Side-chain replacements in a minibinder against a hemerythrin-like protein

The target is a hemerythrin-like domain-containing protein from Rhodospirillales.

Target sequence: MNFVEWTADMSVGSNALDDHHKMIIDCLNALHPMLESDAPEAKVLAVMAKLEDFVLVHFSEEERDMKQAGYPDWREHKKLHDEMYDVVFSLKSDIERGEKVDAQRLFQLIQNWLVTHILGEDRKYVPFLTSHTAKPVGQWKRSNGRDC

Starting binder sequence: QPISYSSEGLNDEDMRIFREFLREIQRRVPRARIIAKGVKHEGNLVILFKVDDEIVLFIRENGKWIALSEPDDEPLSIESMAEMVVRAVERNQ

Folding the sequences together gives this model.
Amino acid sequence: MNFVEWTADMSVGSNALDDHHKMIIDCLNALHPMLESDAPEAKVLAVMAKLEDFVLVHFSEEERDMKQAGYPDWREHKKLHDEMYDVVFSLKSDIERGEKVDAQRLFQLIQNWLVTHILGEDRKYVPFLTSHTAKPVGQWKRSNGRDC
Amino acid sequence: QPISYSSEGLNDEDMRIFREFLREIQRRVPRARIIAKGVKHEGNLVILFKVDDEIVLFIRENGKWIALSEPDDEPLSIESMAEMVVRAVERNQ
């Protein structure tokens, strides 16, 4: 089976970011059999729209968290996200045009990229997100200049 | 050329904000090829502009606009954000 399963090794120590990864995985697992079947185009596009939305939300939140945590390589990480978003956009375009073989290739690329990215590139920022204070990882608390 | 956009799921206020932003960019670069997308998550409005291969991302959090491409989170005006999108057009088109 070519489905992705969430495992504890994929956690980045943020409930919000982990939930985003799970939502993206759920969308990928839903979309996969549709691309290999005669699923109605409208239904396939609806799942595709959710996938695109979750990817955008996830990348934007993760990038904000990396910046706020002071992860020095956040710009290089963002470049990887921007490149993958272009692939996600291309997958949507291929589905809209009925390019089924091209869509299946891009889907597999996105699926493999996601797992590798979570287990590889995302590991690099984890030490910067880790906190002894239990503050929310993706948000600075505002106070009289003492928030961090 | 009208900006191609998607904004499914935005409430009326977010749509008003998103359309105001699109109008400002359209005014400045009426011939540019731009794809725009607005998404709301956990109270934050996220707006993406795709200019060829370049992505320009903004988030509205607690009434303030922040550019995700910039190293700091200094609040931005709509005018400053539109200028950033115009610069992306100038770099790519």

All structures and binding outcomes here are computed predictions, and none was measured in an assay.

1. Problem: With K50R in its third strand, would the binder hold the target more firmly? Solution: No, it is predicted to hold far less firmly. The binder's Lys50 forms a salt bridge with target Asp86 and lies against target Phe89. Arginine keeps the charge, but the mutant cannot be placed reliably on the target, so a poor fit of its broader tip is only a guess. The starting sequence remains the working design.

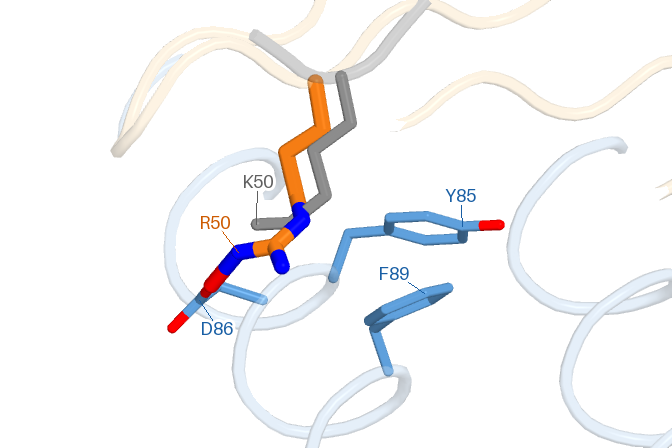
K50R beside target Tyr85, Asp86 and Phe89, with the old side chain in gray, the new one in orange and target residues in blue. Each close-up shows one of several predicted models, with close polar atoms joined by dashes; some don't hold up in repeat predictions, and the text doesn't count them.

2. Problem: Is the binder worse than the working design after A67Y, in the fifth strand? Solution: Yes, its predicted binding is far worse. The binder's Ala67 makes a backbone hydrogen bond with target Lys67. The mutant has no dependable bound structure to inspect, though tyrosine may be too bulky for so close an approach. Alanine stays.

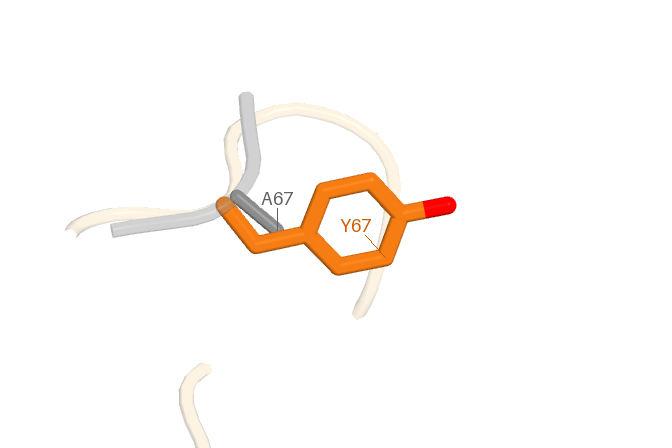
A67Y laid onto the earlier design's pose, with no target residue near enough to draw.

3. Problem: Does the loop replacement D53H strengthen binding? Solution: Yes, it strengthens the computed binding. The binder's Asp53 puts a negative charge near target Asp86, whereas histidine rests against that aspartate and hydrogen-bonds to it. Relief of the repulsion probably explains much of the gain. D53H enters the working design.

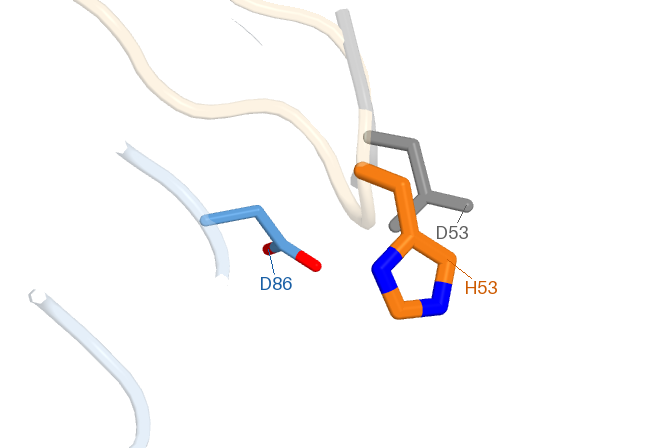
D53H shown with target Asp86.

4. Problem: Sort E8S, in the first strand, into one of three bins: stronger binder, weaker binder or no change. Solution: Stronger binder, by prediction. The binder's Glu8 has no lasting contact with the target, while serine hydrogen-bonds to target Asp53. A small neutral hydroxyl seems to suit this acidic neighbor, even though binder Leu57 loses contact with target Leu56. E8S is carried forward.

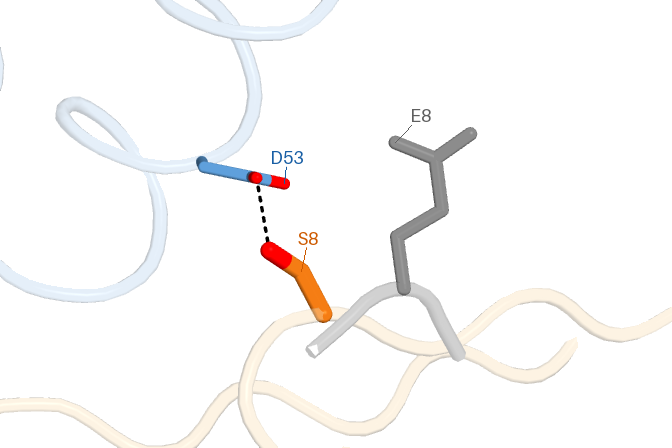
E8S shown with target Asp53.

5. Problem: Would I55R, in the fourth strand, give a firmer hold on the target? Solution: No, the modelled hold is far weaker. The binder's Ile55 sits against target Asp82 and Tyr85. Arginine keeps both, reaches target Phe59 and His81, and forms salt bridges with target Glu63 and Asp82. However, it brings its charge near target Lys78, with which it also makes a backbone hydrogen bond, and binder Val46 leaves target Leu56 and Ser60. Repulsion and lost packing may outweigh the new contacts. Isoleucine stays.

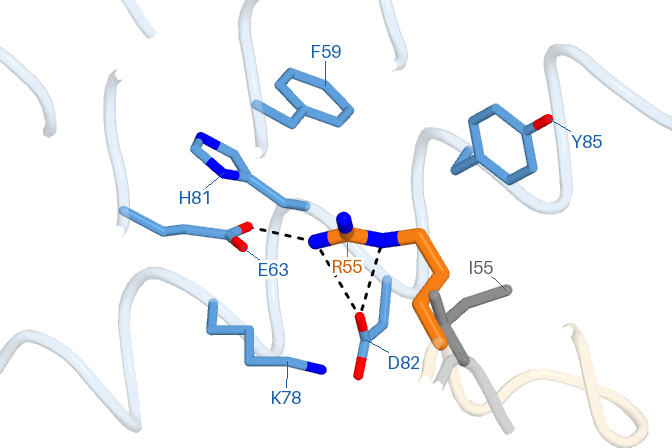
I55R among target Phe59, Glu63, Lys78, His81, Asp82 and Tyr85.

6. Problem: Does E61Q, also in the fourth strand, leave a worse binder than the working design? Solution: Yes, it is expected to bind worse. The binder's Glu61 forms a salt bridge with target Arg64. Glutamine, similar in size but neutral, only grazes target Arg64 and Gln68, and binder Ile59 loses contact with target Ser60. The negative charge appears to matter, and glutamate is retained.

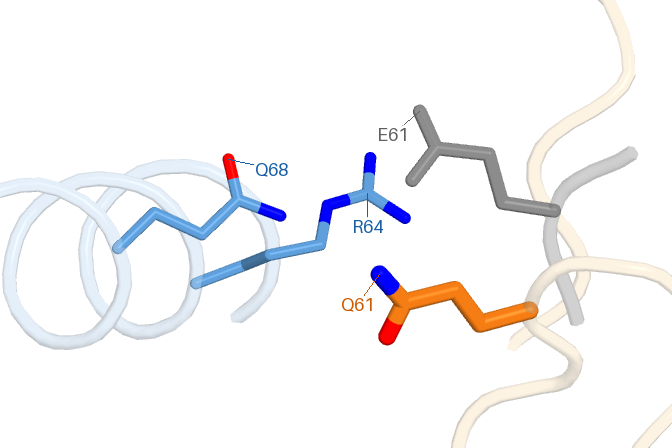
E61Q shown with target Arg64 and Gln68.

7. Problem: Does the loop replacement H41G strengthen binding? Solution: Yes, predicted binding is stronger. The binder's His41 leans on target Val57, which glycine scarcely reaches. The added contacts lie elsewhere: binder Glu42 meets target Trp140, although it also nears the like-charged target Glu61, and binder Ser69 makes a backbone hydrogen bond with target Arg75. Glycine's small size and flexibility may let the binder settle better. H41G joins the working design.

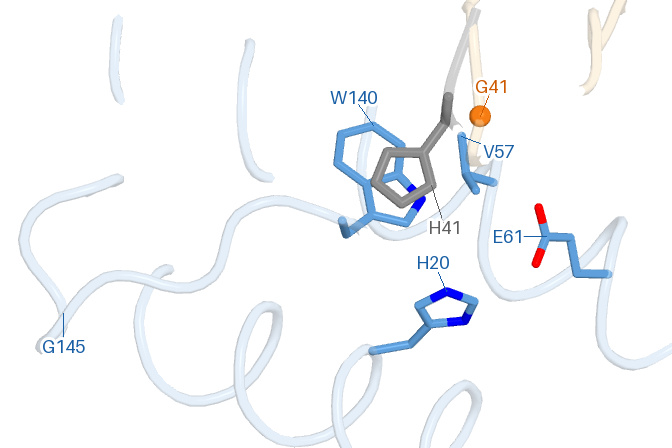
H41G with target His20, Val57, Glu61, Trp140 and Gly145.

8. Problem: Which bin fits V39S, in the second strand: stronger, weaker or unchanged? Solution: Much weaker, as computed. The binder's Val39 fits against target Asp53, Leu56 and Val57, and serine keeps only Leu56. Binder His53 also stops resting on target Asp86, and binder Ser69 loses its bond to target Arg75. A small polar group is probably a poor cover for this largely hydrophobic patch. Valine stays.

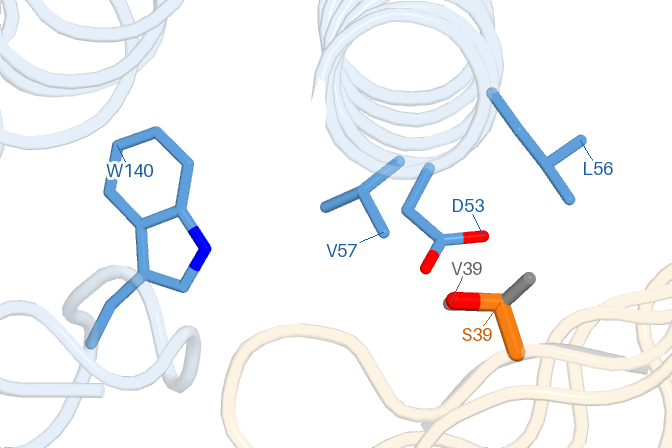
V39S with target Asp53, Leu56, Val57 and Trp140.

9. Problem: With the loop replacement L68V, would the binder grip more firmly? Solution: No, its predicted grip is less firm. The binder's Leu68 spans target Ser60, Glu63 and Arg64. Valine retains only Glu63, while adding a backbone hydrogen bond with target Lys67. Both side chains are hydrophobic, so the loss likely reflects valine's shorter reach and different branching. Leucine is kept.

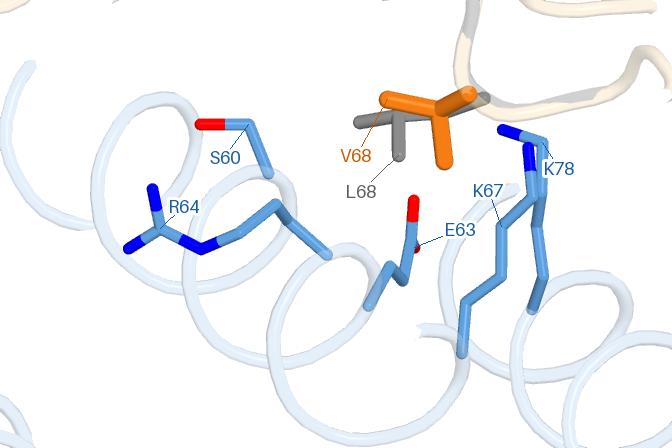
L68V with target Ser60, Glu63, Arg64, Lys67 and Lys78.

10. Problem: Is the second-strand mutant K37H a worse binder than the working design? Solution: Yes, it is modelled as binding worse. The binder's Lys37 lies along target Glu52 and Leu56 and forms salt bridges with target Glu52 and Asp53. Histidine still touches Leu56 and hydrogen-bonds to Asp53, but it is shorter and mostly uncharged. Contacts elsewhere are both gained and lost, leaving the missing salt bridges as the likeliest cause. Lysine stays.

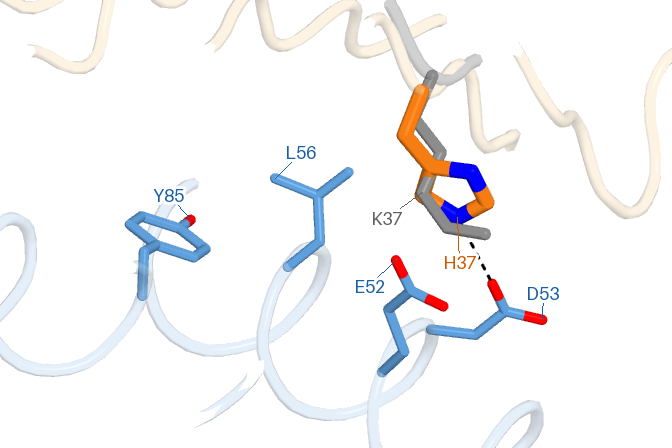
K37H with target Glu52, Asp53, Leu56 and Tyr85.

11. Problem: Does S8L, in the first strand, strengthen binding? Solution: No, computed binding gets weaker. The binder's Ser8 hydrogen-bonds to target Asp53, while leucine has no hydroxyl and merely brushes target Ala49 and Asp53. Binder Ile59 and Ile66 also part from target Arg64. Serine outperforms both glutamate and leucine here, which suggests that its hydrogen bond is useful. It remains in the working design.

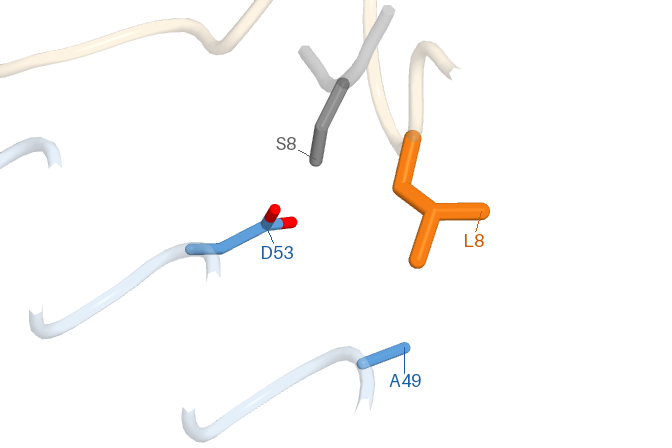
S8L shown with target Ala49 and Asp53.

12. Problem: Classify K37N, in the second strand, as stronger, weaker or unchanged. Solution: Far weaker, according to the prediction. Asparagine touches target Leu56 but gives up lysine's salt bridges with target Glu52 and Asp53. Binder Ile59 and Ala67 also lose their contacts with target Arg64 and Lys67, respectively. Together with K37H, this mutant points to a need for a long, positive side chain, and lysine is kept.

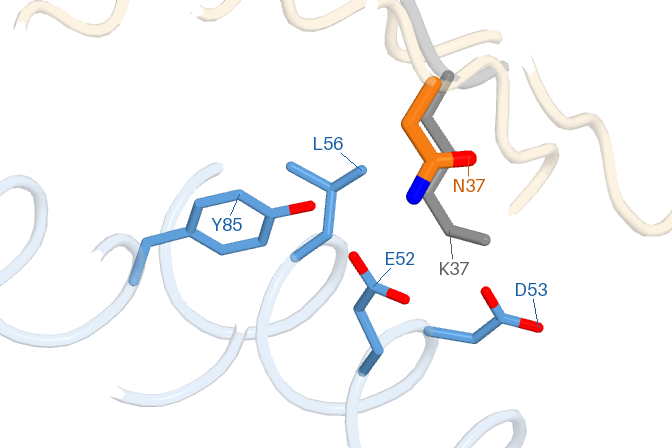
K37N with target Glu52, Asp53, Leu56 and Tyr85.

13. Problem: Would the loop replacement E42S make the binder hold on more firmly? Solution: No, it is expected to hold about as firmly as before. The binder's Glu42 touches target Gln139 and Trp140 but sits near the negative target Glu61. Serine exchanges that packing and repulsion for a hydrogen bond to the same glutamate, to which binder Asn44 no longer bonds. Binder Asp73 gains a salt bridge with target Arg64 as binder Lys37 loses one with target Glu52. The changes seem to cancel, and E42S is not adopted.

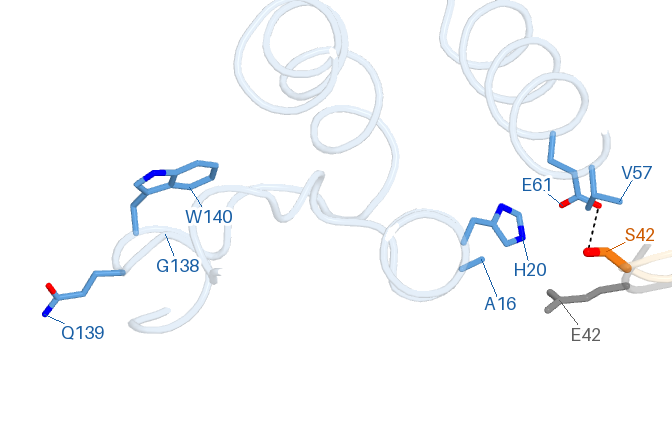
E42S with nearby target residues, including Glu61, Gln139 and Trp140.

14. Problem: Is the binder worse than the working design after the loop replacement H53R? Solution: No, predicted binding is about the same. Like the binder's His53, arginine rests on target Asp86, but it forms neither a hydrogen bond nor a salt bridge there. This suggests that touching Asp86 without a negative charge matters more than histidine's particular bond. Histidine stays.

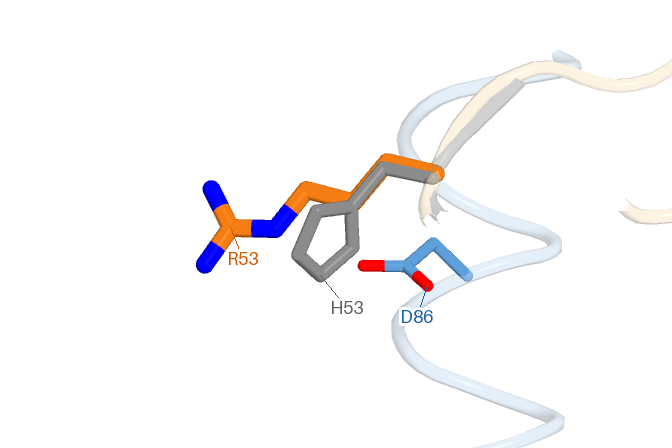
H53R shown with target Asp86.

15. Problem: Does the loop replacement E42R strengthen binding? Solution: No, modelled binding stays about the same. Arginine removes the repulsion with target Glu61 but only skims that residue and target Ala16 and Leu17, giving up glutamate's contact with target Gln139 and Trp140. Negative, neutral and positive side chains fare alike at binder position 42, so its charge appears not to be decisive. The working design keeps glutamate.

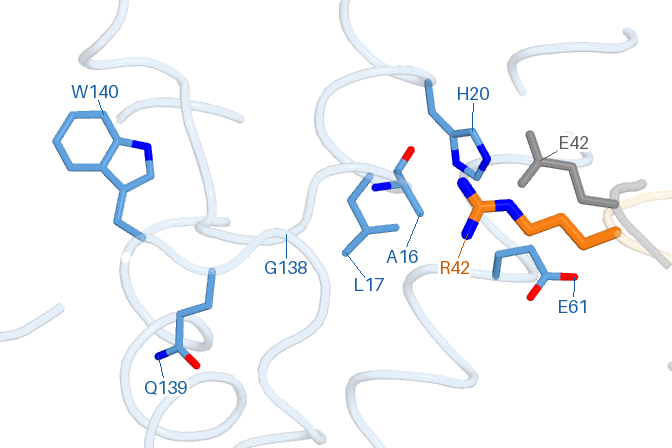
E42R with nearby target residues, including Ala16, Leu17, Glu61, Gln139 and Trp140.

16. Problem: Where does the loop mutant L68H belong: stronger binder, weaker binder or no change? Solution: Weaker binder, as predicted. Histidine keeps leucine's contacts with target Ser60, Glu63 and Arg64, reaches target Lys78, and hydrogen-bonds to Glu63 and the Ser60 backbone. Binder Ser69 loses its backbone bond with target Arg75, but the contacts do not clearly explain the decline. Since valine also does worse, leucine's combination of reach and nonpolar character may be what counts. Leucine stays.

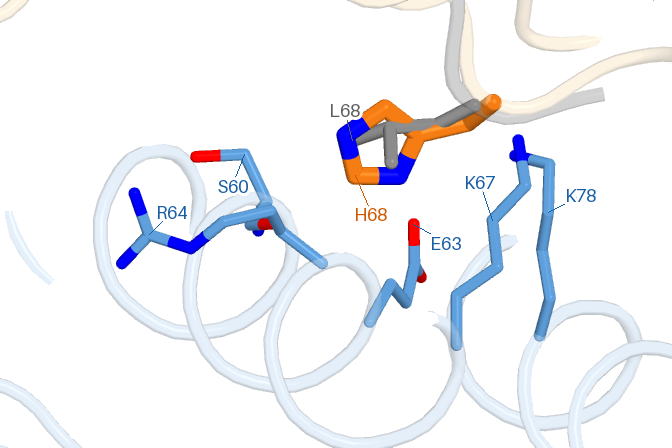
L68H with target Ser60, Glu63, Arg64, Lys67 and Lys78.

The best design in the series carries E8S/H41G/D53H. It is predicted to bind far better than the starting binder, and its interface is modelled with confidence.

Final binder sequence: QPISYSSSGLNDEDMRIFREFLREIQRRVPRARIIAKGVKGEGNLVILFKVDHEIVLFIRENGKWIALSEPDDEPLSIESMAEMVVRAVERNQ

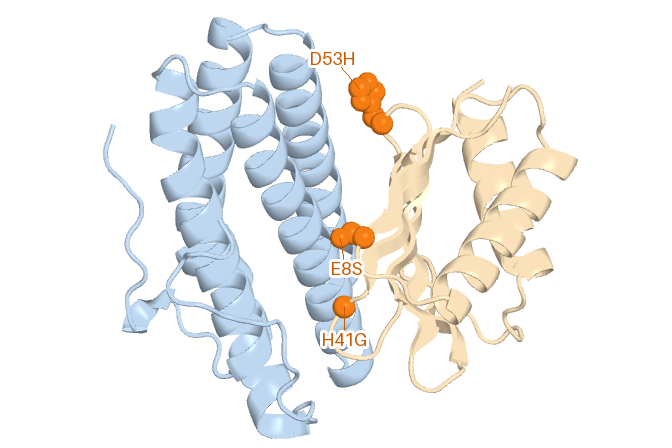
The whole final complex, with the target in pale blue, the binder in pale orange and the side chains changed by E8S/H41G/D53H as orange spheres.

Against this target, the predictions favor a binder that matches the local charges on its helices. Binder Lys37 pairs with target Glu52 and Asp53, binder Lys50 with target Asp86, and binder Glu61 with target Arg64. Serine at binder position 8 offers a hydroxyl to target Asp53, and histidine or arginine at binder position 53 suits target Asp86 better than aspartate does.

They also favor well-fitted hydrophobic side chains: binder Val39 against target Leu56 and Val57, binder Ile55 against target Tyr85, and binder Leu68 across target Ser60, Glu63 and Arg64. Small residues are preferred at binder positions 41 and 67, while position 42 tolerates each charge tried.

The predicted liabilities in the binder are lost charge at 37 or 61, an acid at 8 or 53, leucine at 8, serine at 39, arginine at 50 or 55, tyrosine at 67, and a shorter or more polar residue at 68. Extra salt bridges and hydrogen bonds do not make up for replacing the hydrophobic side chains at 55 and 68.